An aspartate on a loop, just ahead of a valine and a leucine, offered a charged handle beside a hydrophobic stretch of our target, a DUF4467 domain-containing protein from Bacteroidota. The binder was a nanobody. Every structure and binding effect here was computed rather than measured, and could be mistaken.

The target sequence: MKIRFIFLFLIFFGLLSCNNKSSTEIYELVKQTEKIQIVFNTRLDKYTDITERRDIRKFDDYISEEDTPIYNCGYDGYIIFFGEQGSVRMDFNLSDDCQHVLYIFGDVLQTKKLTPDGLEYLRSLQPK

The starting nanobody: QVQLQESGGGLVQAGGSLRLSCAASAANLSDYLTGWYRQAPGKERAAAAAATRGGDTYAADSVKGRFTISRDNAKNTVYLQMNSLKPEDTAVYYCAAQDYSGYGNRYWGQGTQVTVSS

Predicted structure:
Amino acid sequence: MKIRFIFLFLIFFGLLSCNNKSSTEIYELVKQTEKIQIVFNTRLDKYTDITERRDIRKFDDYISEEDTPIYNCGYDGYIIFFGEQGSVRMDFNLSDDCQHVLYIFGDVLQTKKLTPDGLEYLRSLQPK
Amino acid sequence: QVQLQESGGGLVQAGGSLRLSCAASAANLSDYLTGWYRQAPGKERAAAAAATRGGDTYAADSVKGRFTISRDNAKNTVYLQMNSLKPEDTAVYYCAAQDYSGYGNRYWGQGTQVTVSS
């Protein structure tokens, strides 16, 4: 049974967090994902498919839970997280002063900072 | 397939106001993430404002407090009220609707030019 309500992930609040890391939105998104597709806006005819579970799980390390403003910097491309209950499109910007993602999860618009590892990975895929 | 048509763009003096409209057909906007994007000369198209299916609204920090998105589901229309306009708001404004499922497809209107004179 899948729980899709974000407030359920927060029920574990109040307790000391010395044990396991509490569930996060990115962790739950990645957990439900069966395929990832990455597209750059400069080459819409080319994409990267990711289907190996091991590689999909790395995306939990690529996107932080640190909120950002909605920047006025545009987007370099997008990531689609395909899951059995639907897909999430995540736009990303890789410029030095904007490095973030924008997406909808649970009918809530999210803007999160890219981690250094996420930035390095996405830049390695960027068309020349 | 959803089709979007913007209107209400034009030339306005700094400090002025403008209201953009975006009428949709072939789909109900109440099922979509709806929003307004803008593209200034030489810049990437960036989000200015958005409204979720549930009716929550968001605005980019650069326009927060000046721009207000609203949606009239009965008219299948989304609006952008732009107040206290500045020359840096000069851009082509695009209406957008994005699926919550599938490929997360985003559908665009043709754009409407807004020019703010100093």
């Amino acid at each position: 049974m899948k729980i899709r309500f974000i407030f359920l992930f927060l029920i574990f609040f109040g307790l000391l967090s010395c044990n396991n890391k509490s569930s996060t939105e990115i962790y739950e998104l990645v957990k439900q994902t069966e395929k990832i597709q990455i597209v750059f806006n400069t080459r819409l005819d080319k994409y990267t498919d990711i289907t190996e579970r091991r590689d999909i799980r790395k995306f939990d390390d690529y996107i932080s839970e640190e909120d950002t403003p909605i920047y006025n910097c545009g987007y370099d491309g997008y990531i689609i997280f395909f899951g059995e209950q639907g897909s999430v499109r995540m736009d990303f910007n890789l410029s030095d002063d904007c490095q973030h993602v924008l997406y909808i999860f649970g009918d809530v618009l999210q803007t999160k900072k890219l981690t250094p590892d996420g930035l390095e990975y996405l830049r390695s895929l960027q068309p020349k | 397939q959803v089709q979007l048509q913007e209107s209400g763009g034009g030339l306005v003096q700094a400090g002025g106001s403008l209201r953009l409209s975006c009428a949709a057909s072939a789909a109900n906007l109440s099922d979509y993430l709806t929003g307004w994007y803008r593209q200034a000369p030489g810049k990437e198209r960036a989000a200015a404002a958005a409204a979720t299916r549930g009716g929550d609204t968001y605005a980019a920090d650069s326009v927060k407090g000046r721009f207000t998105i609203s949606r009239d589901n009965a008219k299948n229309t989304v609006y952008l009220q732009m107040n206290s306009l500045k020359p840096e708001d000069t851009a082509v404004y695009y209406c957008a609707a994005q699926d919550y499922s599938g490929y997360g497809n985003r559908y665009w209107g043709q754009g409407t030019q807004v020019t703010v004179s100093s």

Numbering runs sequentially along each chain, without an antibody scheme. That aspartate, the target's Asp107, faced the binder's CDR2. CDR3 reached across to the target's Phe82, Arg89 and Asp91, while the framework lay against the loop around Ile70. Each trial mutated the running best.

The first trial, Tyr58→Phe with Ala59→Trp in CDR2, was worth a look because it sharply impaired predicted binding. Tyr58 had rested on the target's Leu109 and hydrogen-bonded to its backbone, while Ala59 only grazed Ile70. The variant had no reliable pose. Either the missing hydroxyl or tryptophan's bulk could have been responsible.

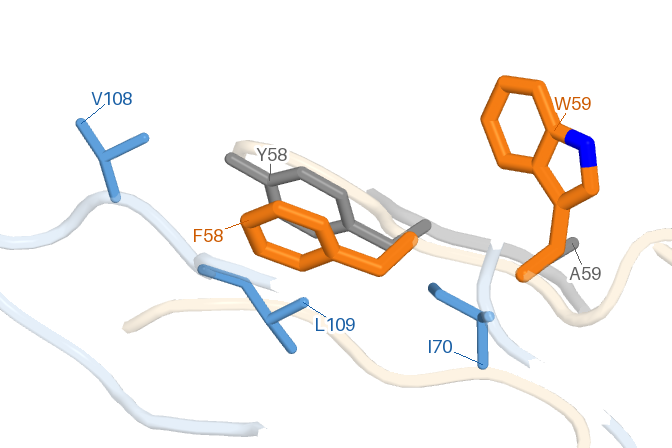
Tyr58→Phe and Ala59→Trp on the earlier pose near target Ile70, Val108 and Leu109, with old side chains gray, new ones orange and target residues blue. The close-ups each come from a single predicted structure, whose polar contacts are dashed; the text follows the consensus of the predictions, so the two can differ.

As for Gly54→Arg in CDR2 with Gln98→Glu in CDR3, the binder ended up binding far worse in the prediction. Gly54 had made a backbone hydrogen bond to the target's Asp107, and Gln98 had brushed Arg89. Both new charges looked complementary, yet no convincing complex emerged. Perhaps the turn needed glycine's flexibility.

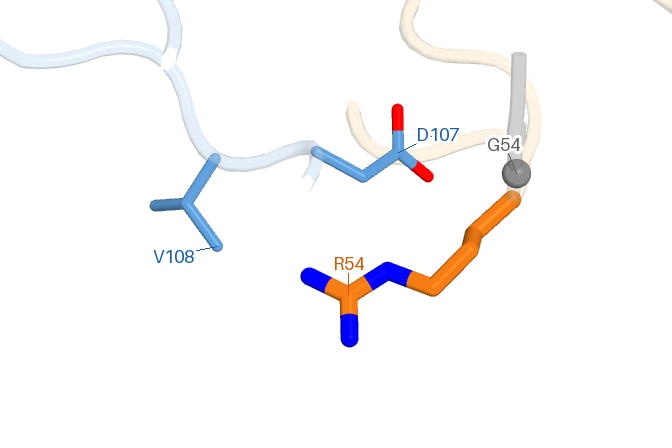
Gly54→Arg beside target Asp107 and Val108.

My read on Asp56→Lys, in CDR2, was a probable gain in predicted affinity. The aspartate had no steady partner, whereas lysine lay against the target's Val108. Elsewhere, the binder's Tyr58 picked up Ile70, and its Tyr100 stopped packing against Asp107. Lysine's long carbon chain plausibly suited the valine, and removing an acid near Asp107 may have helped. This became the running best.

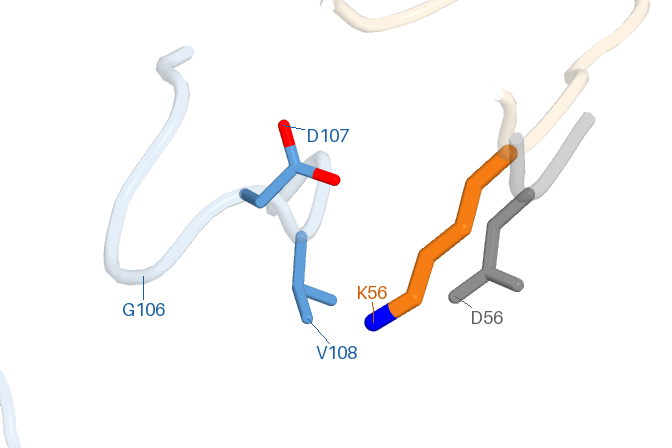
Asp56→Lys near target Gly106, Asp107 and Val108.

If tested, Gly102→Leu in CDR3 was expected to come out behind the running best. Leucine kept glycine's backbone hydrogen bond to the target's Ser87 and added contact with Phe82, so the contacts did not explain the loss. A side chain here may have strained the loop.

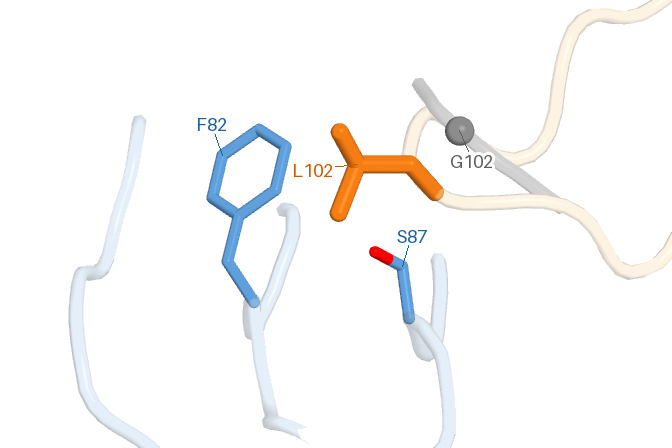
Gly102→Leu beside target Phe82 and Ser87.

With Leu33→Tyr in CDR1 and Ser101→Thr in CDR3, the computed affinity came out ahead of the running best. Tyrosine sat on the target's Ile104, as leucine had, and neither residue at 101 had a steady partner. The binder's Tyr103 lost touch with Ile80. A broad ring might have covered the isoleucine better, but the contacts gave no clear reason and neither mutation was isolated. Both were carried forward.

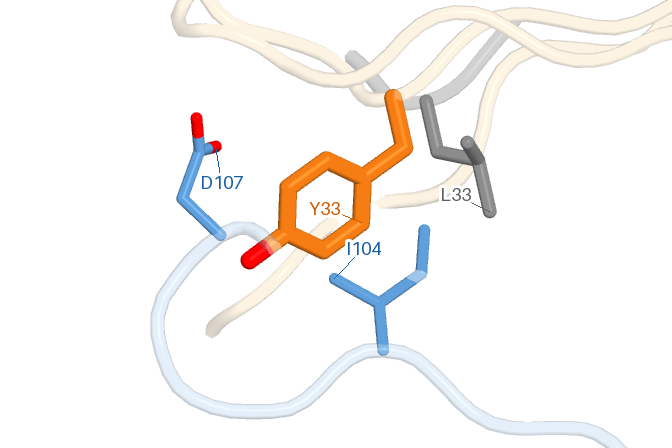
Leu33→Tyr beside target Ile104 and Asp107.

Thr52→Ser, in CDR2, was worth a look because it greatly weakened modelled binding. By now threonine was nestled against the target's Ile104 and Asp107 and hydrogen-bonded to the aspartate. Serine kept a hydroxyl but gave no dependable pose, suggesting that threonine's methyl filled space or held the hydroxyl in position.

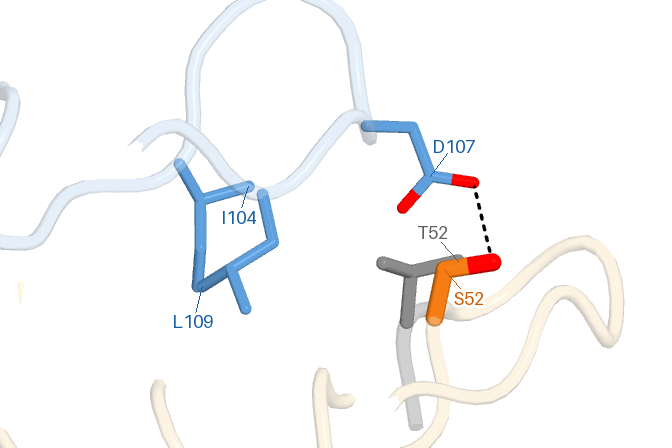
Thr52→Ser among target Ile104, Asp107 and Leu109.

As for Gly104→Ile with Arg106→Lys, both in CDR3, predicted binding ended up much poorer. The glycine had skimmed the target's Arg89. Arg106 had lain against that same arginine, despite their like charges, while forming a salt bridge with Asp91. The variant found no settled pose, and this trial could not separate added bulk from the change of cation.

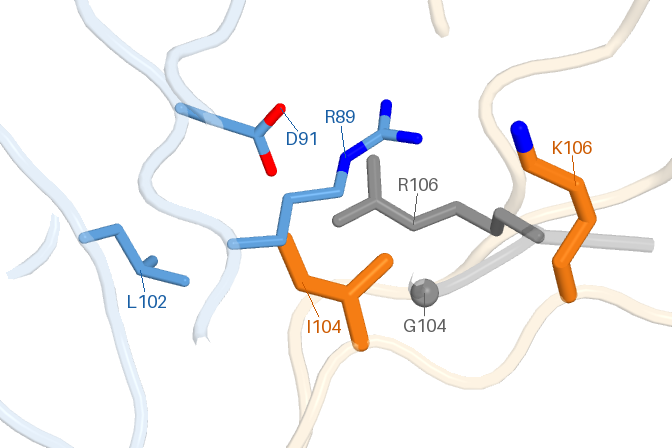
Gly104→Ile and Arg106→Lys near target Arg89, Asp91 and Leu102.

On Thr34→Val, in CDR1, my read of the prediction was probably no real difference. The two side chains are similar in shape, and neither made steady contact with the target. The running best stayed as it was.

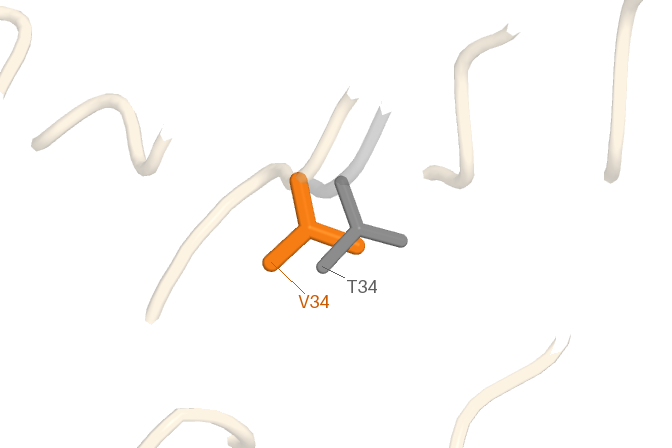
Thr34→Val, with no target residue close enough to be drawn.

Put to the test, Lys56→Asn with Tyr58→Gln was expected to fall far behind the running best. In CDR2, the lysine had covered the target's Val108, and the tyrosine had touched Ile70 and Leu109 and bonded to the latter's backbone. No trustworthy pose remained. Two smaller, polar amides probably made poor cover for these hydrophobic residues.

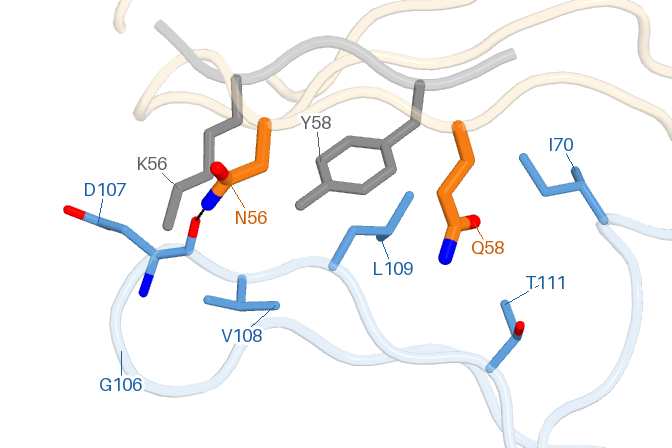
Lys56→Asn and Tyr58→Gln near target Ile70, Asp107, Val108 and Leu109.

The predicted affinity of the variant pairing Thr34→Val with Gly104→Ala came out far ahead. Val34 again had no steady partner, but in CDR3 alanine packed against the target's Arg89, which glycine had hardly reached, and the binder's Tyr103 regained Ile80. Since Val34 alone had changed little, alanine was the likely contributor, its methyl perhaps filling a small gap and steadying the loop. Both mutations joined the running best.

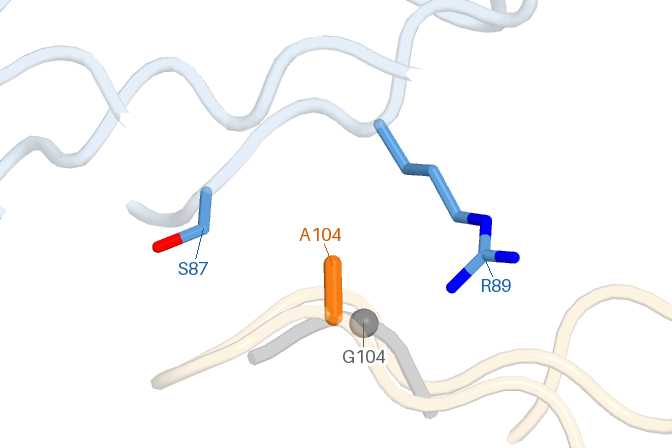
Gly104→Ala beside target Ser87 and Arg89.

Thr52→Ile in CDR2 with Asn105→His in CDR3 deserved a look because it severely impaired computed binding. Asn105 had only brushed the target's Arg89, while Thr52 had engaged Ile104 and Asp107. No credible pose was found. Isoleucine kept the branching but lacked a hydroxyl for Asp107, so threonine may have needed both features, although the histidine could also have hurt.

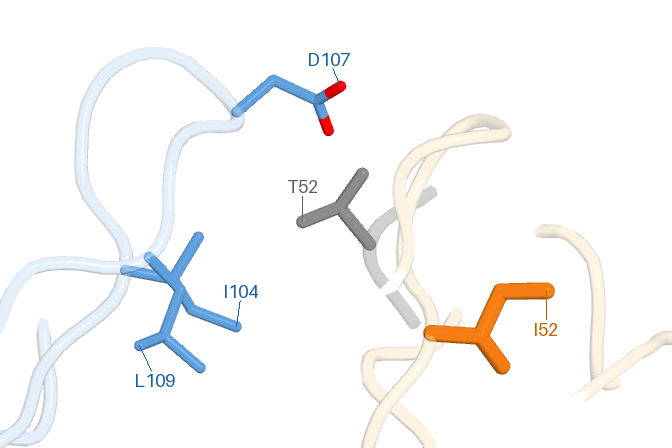
Thr52→Ile on the earlier pose, among target Ile104, Asp107 and Leu109.

As for Tyr33→Glu, in CDR1, the binder ended up far weaker in the model. The ring had rested on the target's Ile104, and with glutamate the placement became uncertain. Leucine and tyrosine had both offered a nonpolar surface, whereas a carboxylate probably suited neither the isoleucine nor nearby Asp107.

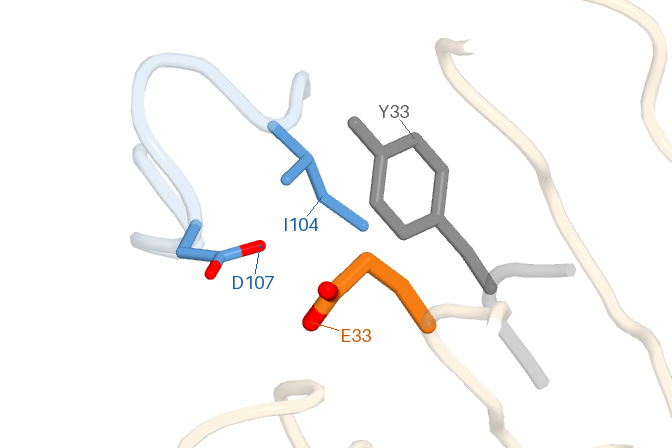
Tyr33→Glu beside target Ile104 and Asp107.

My read on Arg106→Lys by itself was probably a large loss in predicted affinity. Although the charge was preserved, no reliable pose survived. Arginine's flat guanidinium group can lie against another arginine while bonding to a carboxylate, and lysine presumably could not serve the target's Arg89 and Asp91 together. This mutation was enough to explain the earlier loss alongside Gly104→Ile, leaving that isoleucine unjudged.

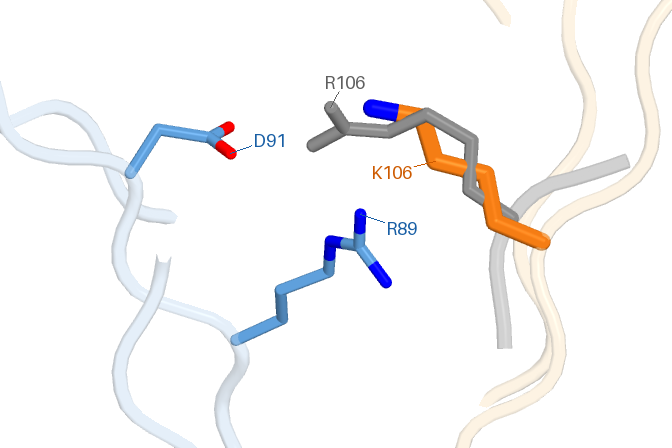
Arg106→Lys on the earlier pose, beside target Arg89 and Asp91.

If tested, Tyr33→Asp in CDR1 with Lys56→His in CDR2 was expected to trail the running best by a long way. Tyr33 had covered the target's Ile104, and Lys56 by now bonded to the backbone of Asp107 as well as touching Val108. The variant did not dock convincingly. A second acid at 33 echoed the glutamate result, though histidine's shorter reach might also have mattered.

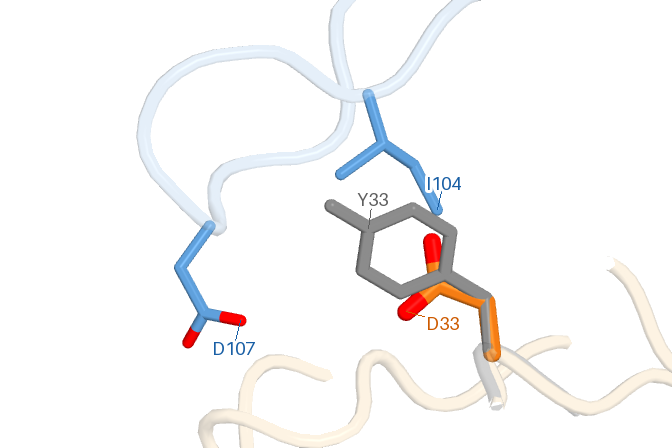
Tyr33→Asp on the earlier pose, near target Ile104 and Asp107.

With Tyr103→Arg and Arg106→Ser in CDR3, the modelled affinity came out far behind. Tyr103 had lain on the target's Ile80 and Phe82, and Arg106 had engaged Arg89 and Asp91. No firm pose emerged. The pair put a charge on a hydrophobic patch and removed the salt-bridging group, and either might have sufficed.

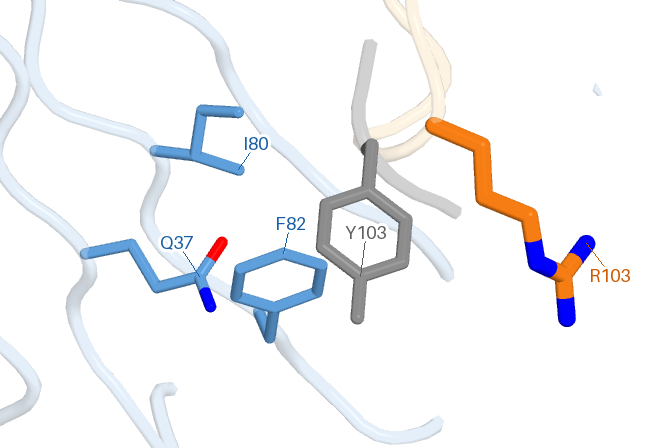
Tyr103→Arg near target Gln37, Ile80 and Phe82.

Thr52→His with Arg106→His merited a look because it cut predicted binding steeply. Again the binder had no dependable placement. Histidine was probably too bulky for threonine's spot between the target's Ile104 and Asp107, and too short and weakly charged to replace arginine at Asp91, but the two effects were not separated.

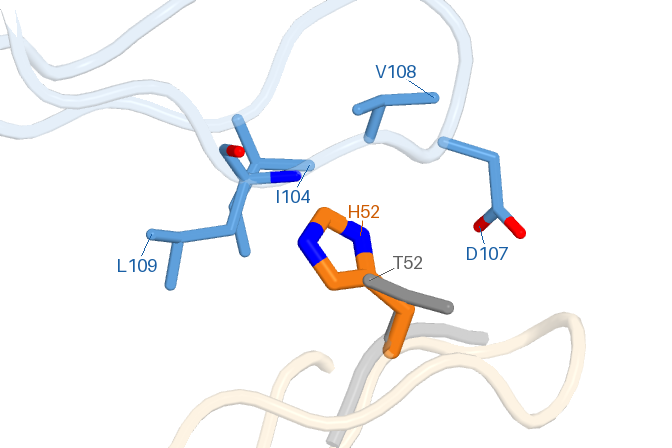
Thr52→His on the earlier pose, among target Ile104, Asp107, Val108 and Leu109.

As for Tyr58→Leu with Arg106→Asp, the binder ended up with far worse computed binding and no convincing pose. Leucine had no hydroxyl to stand in for tyrosine's bond to the backbone of the target's Leu109. Aspartate put a negative charge where arginine had paired with Asp91, which plausibly turned attraction into repulsion.

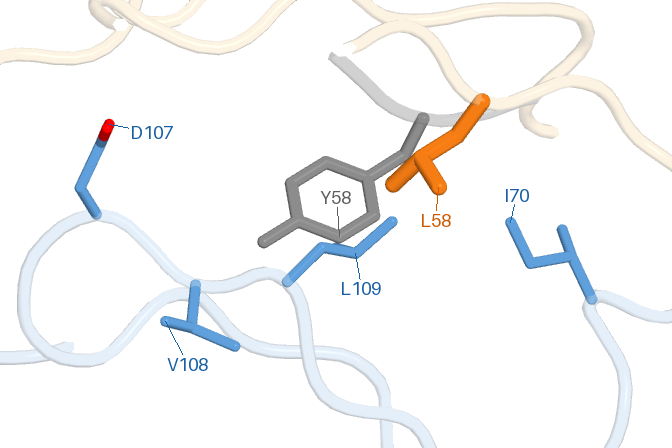
Tyr58→Leu near target Ile70, Asp107, Val108 and Leu109.

The best design overall therefore carried Leu33→Tyr, Thr34→Val, Asp56→Lys, Ser101→Thr and Gly104→Ala. It was predicted to bind far better than the start, with a confidently modelled interface.

The final nanobody: QVQLQESGGGLVQAGGSLRLSCAASAANLSDYYVGWYRQAPGKERAAAAAATRGGKTYAADSVKGRFTISRDNAKNTVYLQMNSLKPEDTAVYYCAAQDYTGYANRYWGQGTQVTVSS

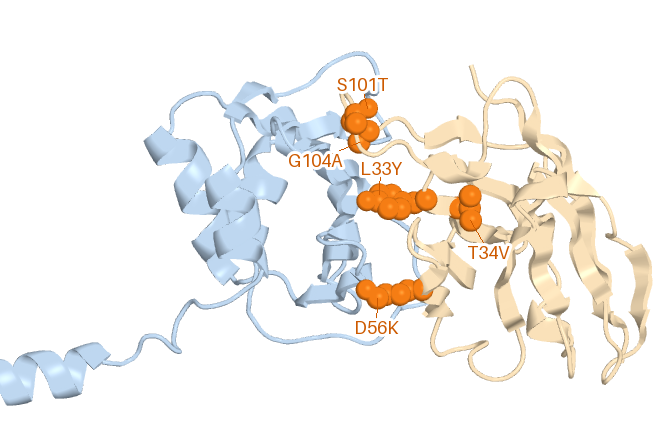
The whole final complex, with the target pale blue, the binder pale orange and side chains that differ from the start as orange spheres.

So what did this target want? Around its Ile104 to Leu109 stretch, the predictions favored a nonpolar surface at binder position 33, threonine's methyl and hydroxyl at 52, and a long lysine at 56. The binder's Arg53 and Gly54 supplied backbone bonds to Asp107, and Tyr58 held Leu109, although Gly54 and Tyr58 were only ever changed in pairs.

In CDR3, the predictions favored glycine at 102, a small alanine at 104 against the target's Arg89, and specifically arginine at 106 for Arg89 and Asp91. Tyr103 supplied aromatic cover for Ile80 and Phe82, and the framework's contacts along the target's Pro69 to Gly74 loop went untested. The things to avoid were acids at binder positions 33 and 56, leucine's bulk at 102, and even conservative substitutes for Thr52 and Arg106.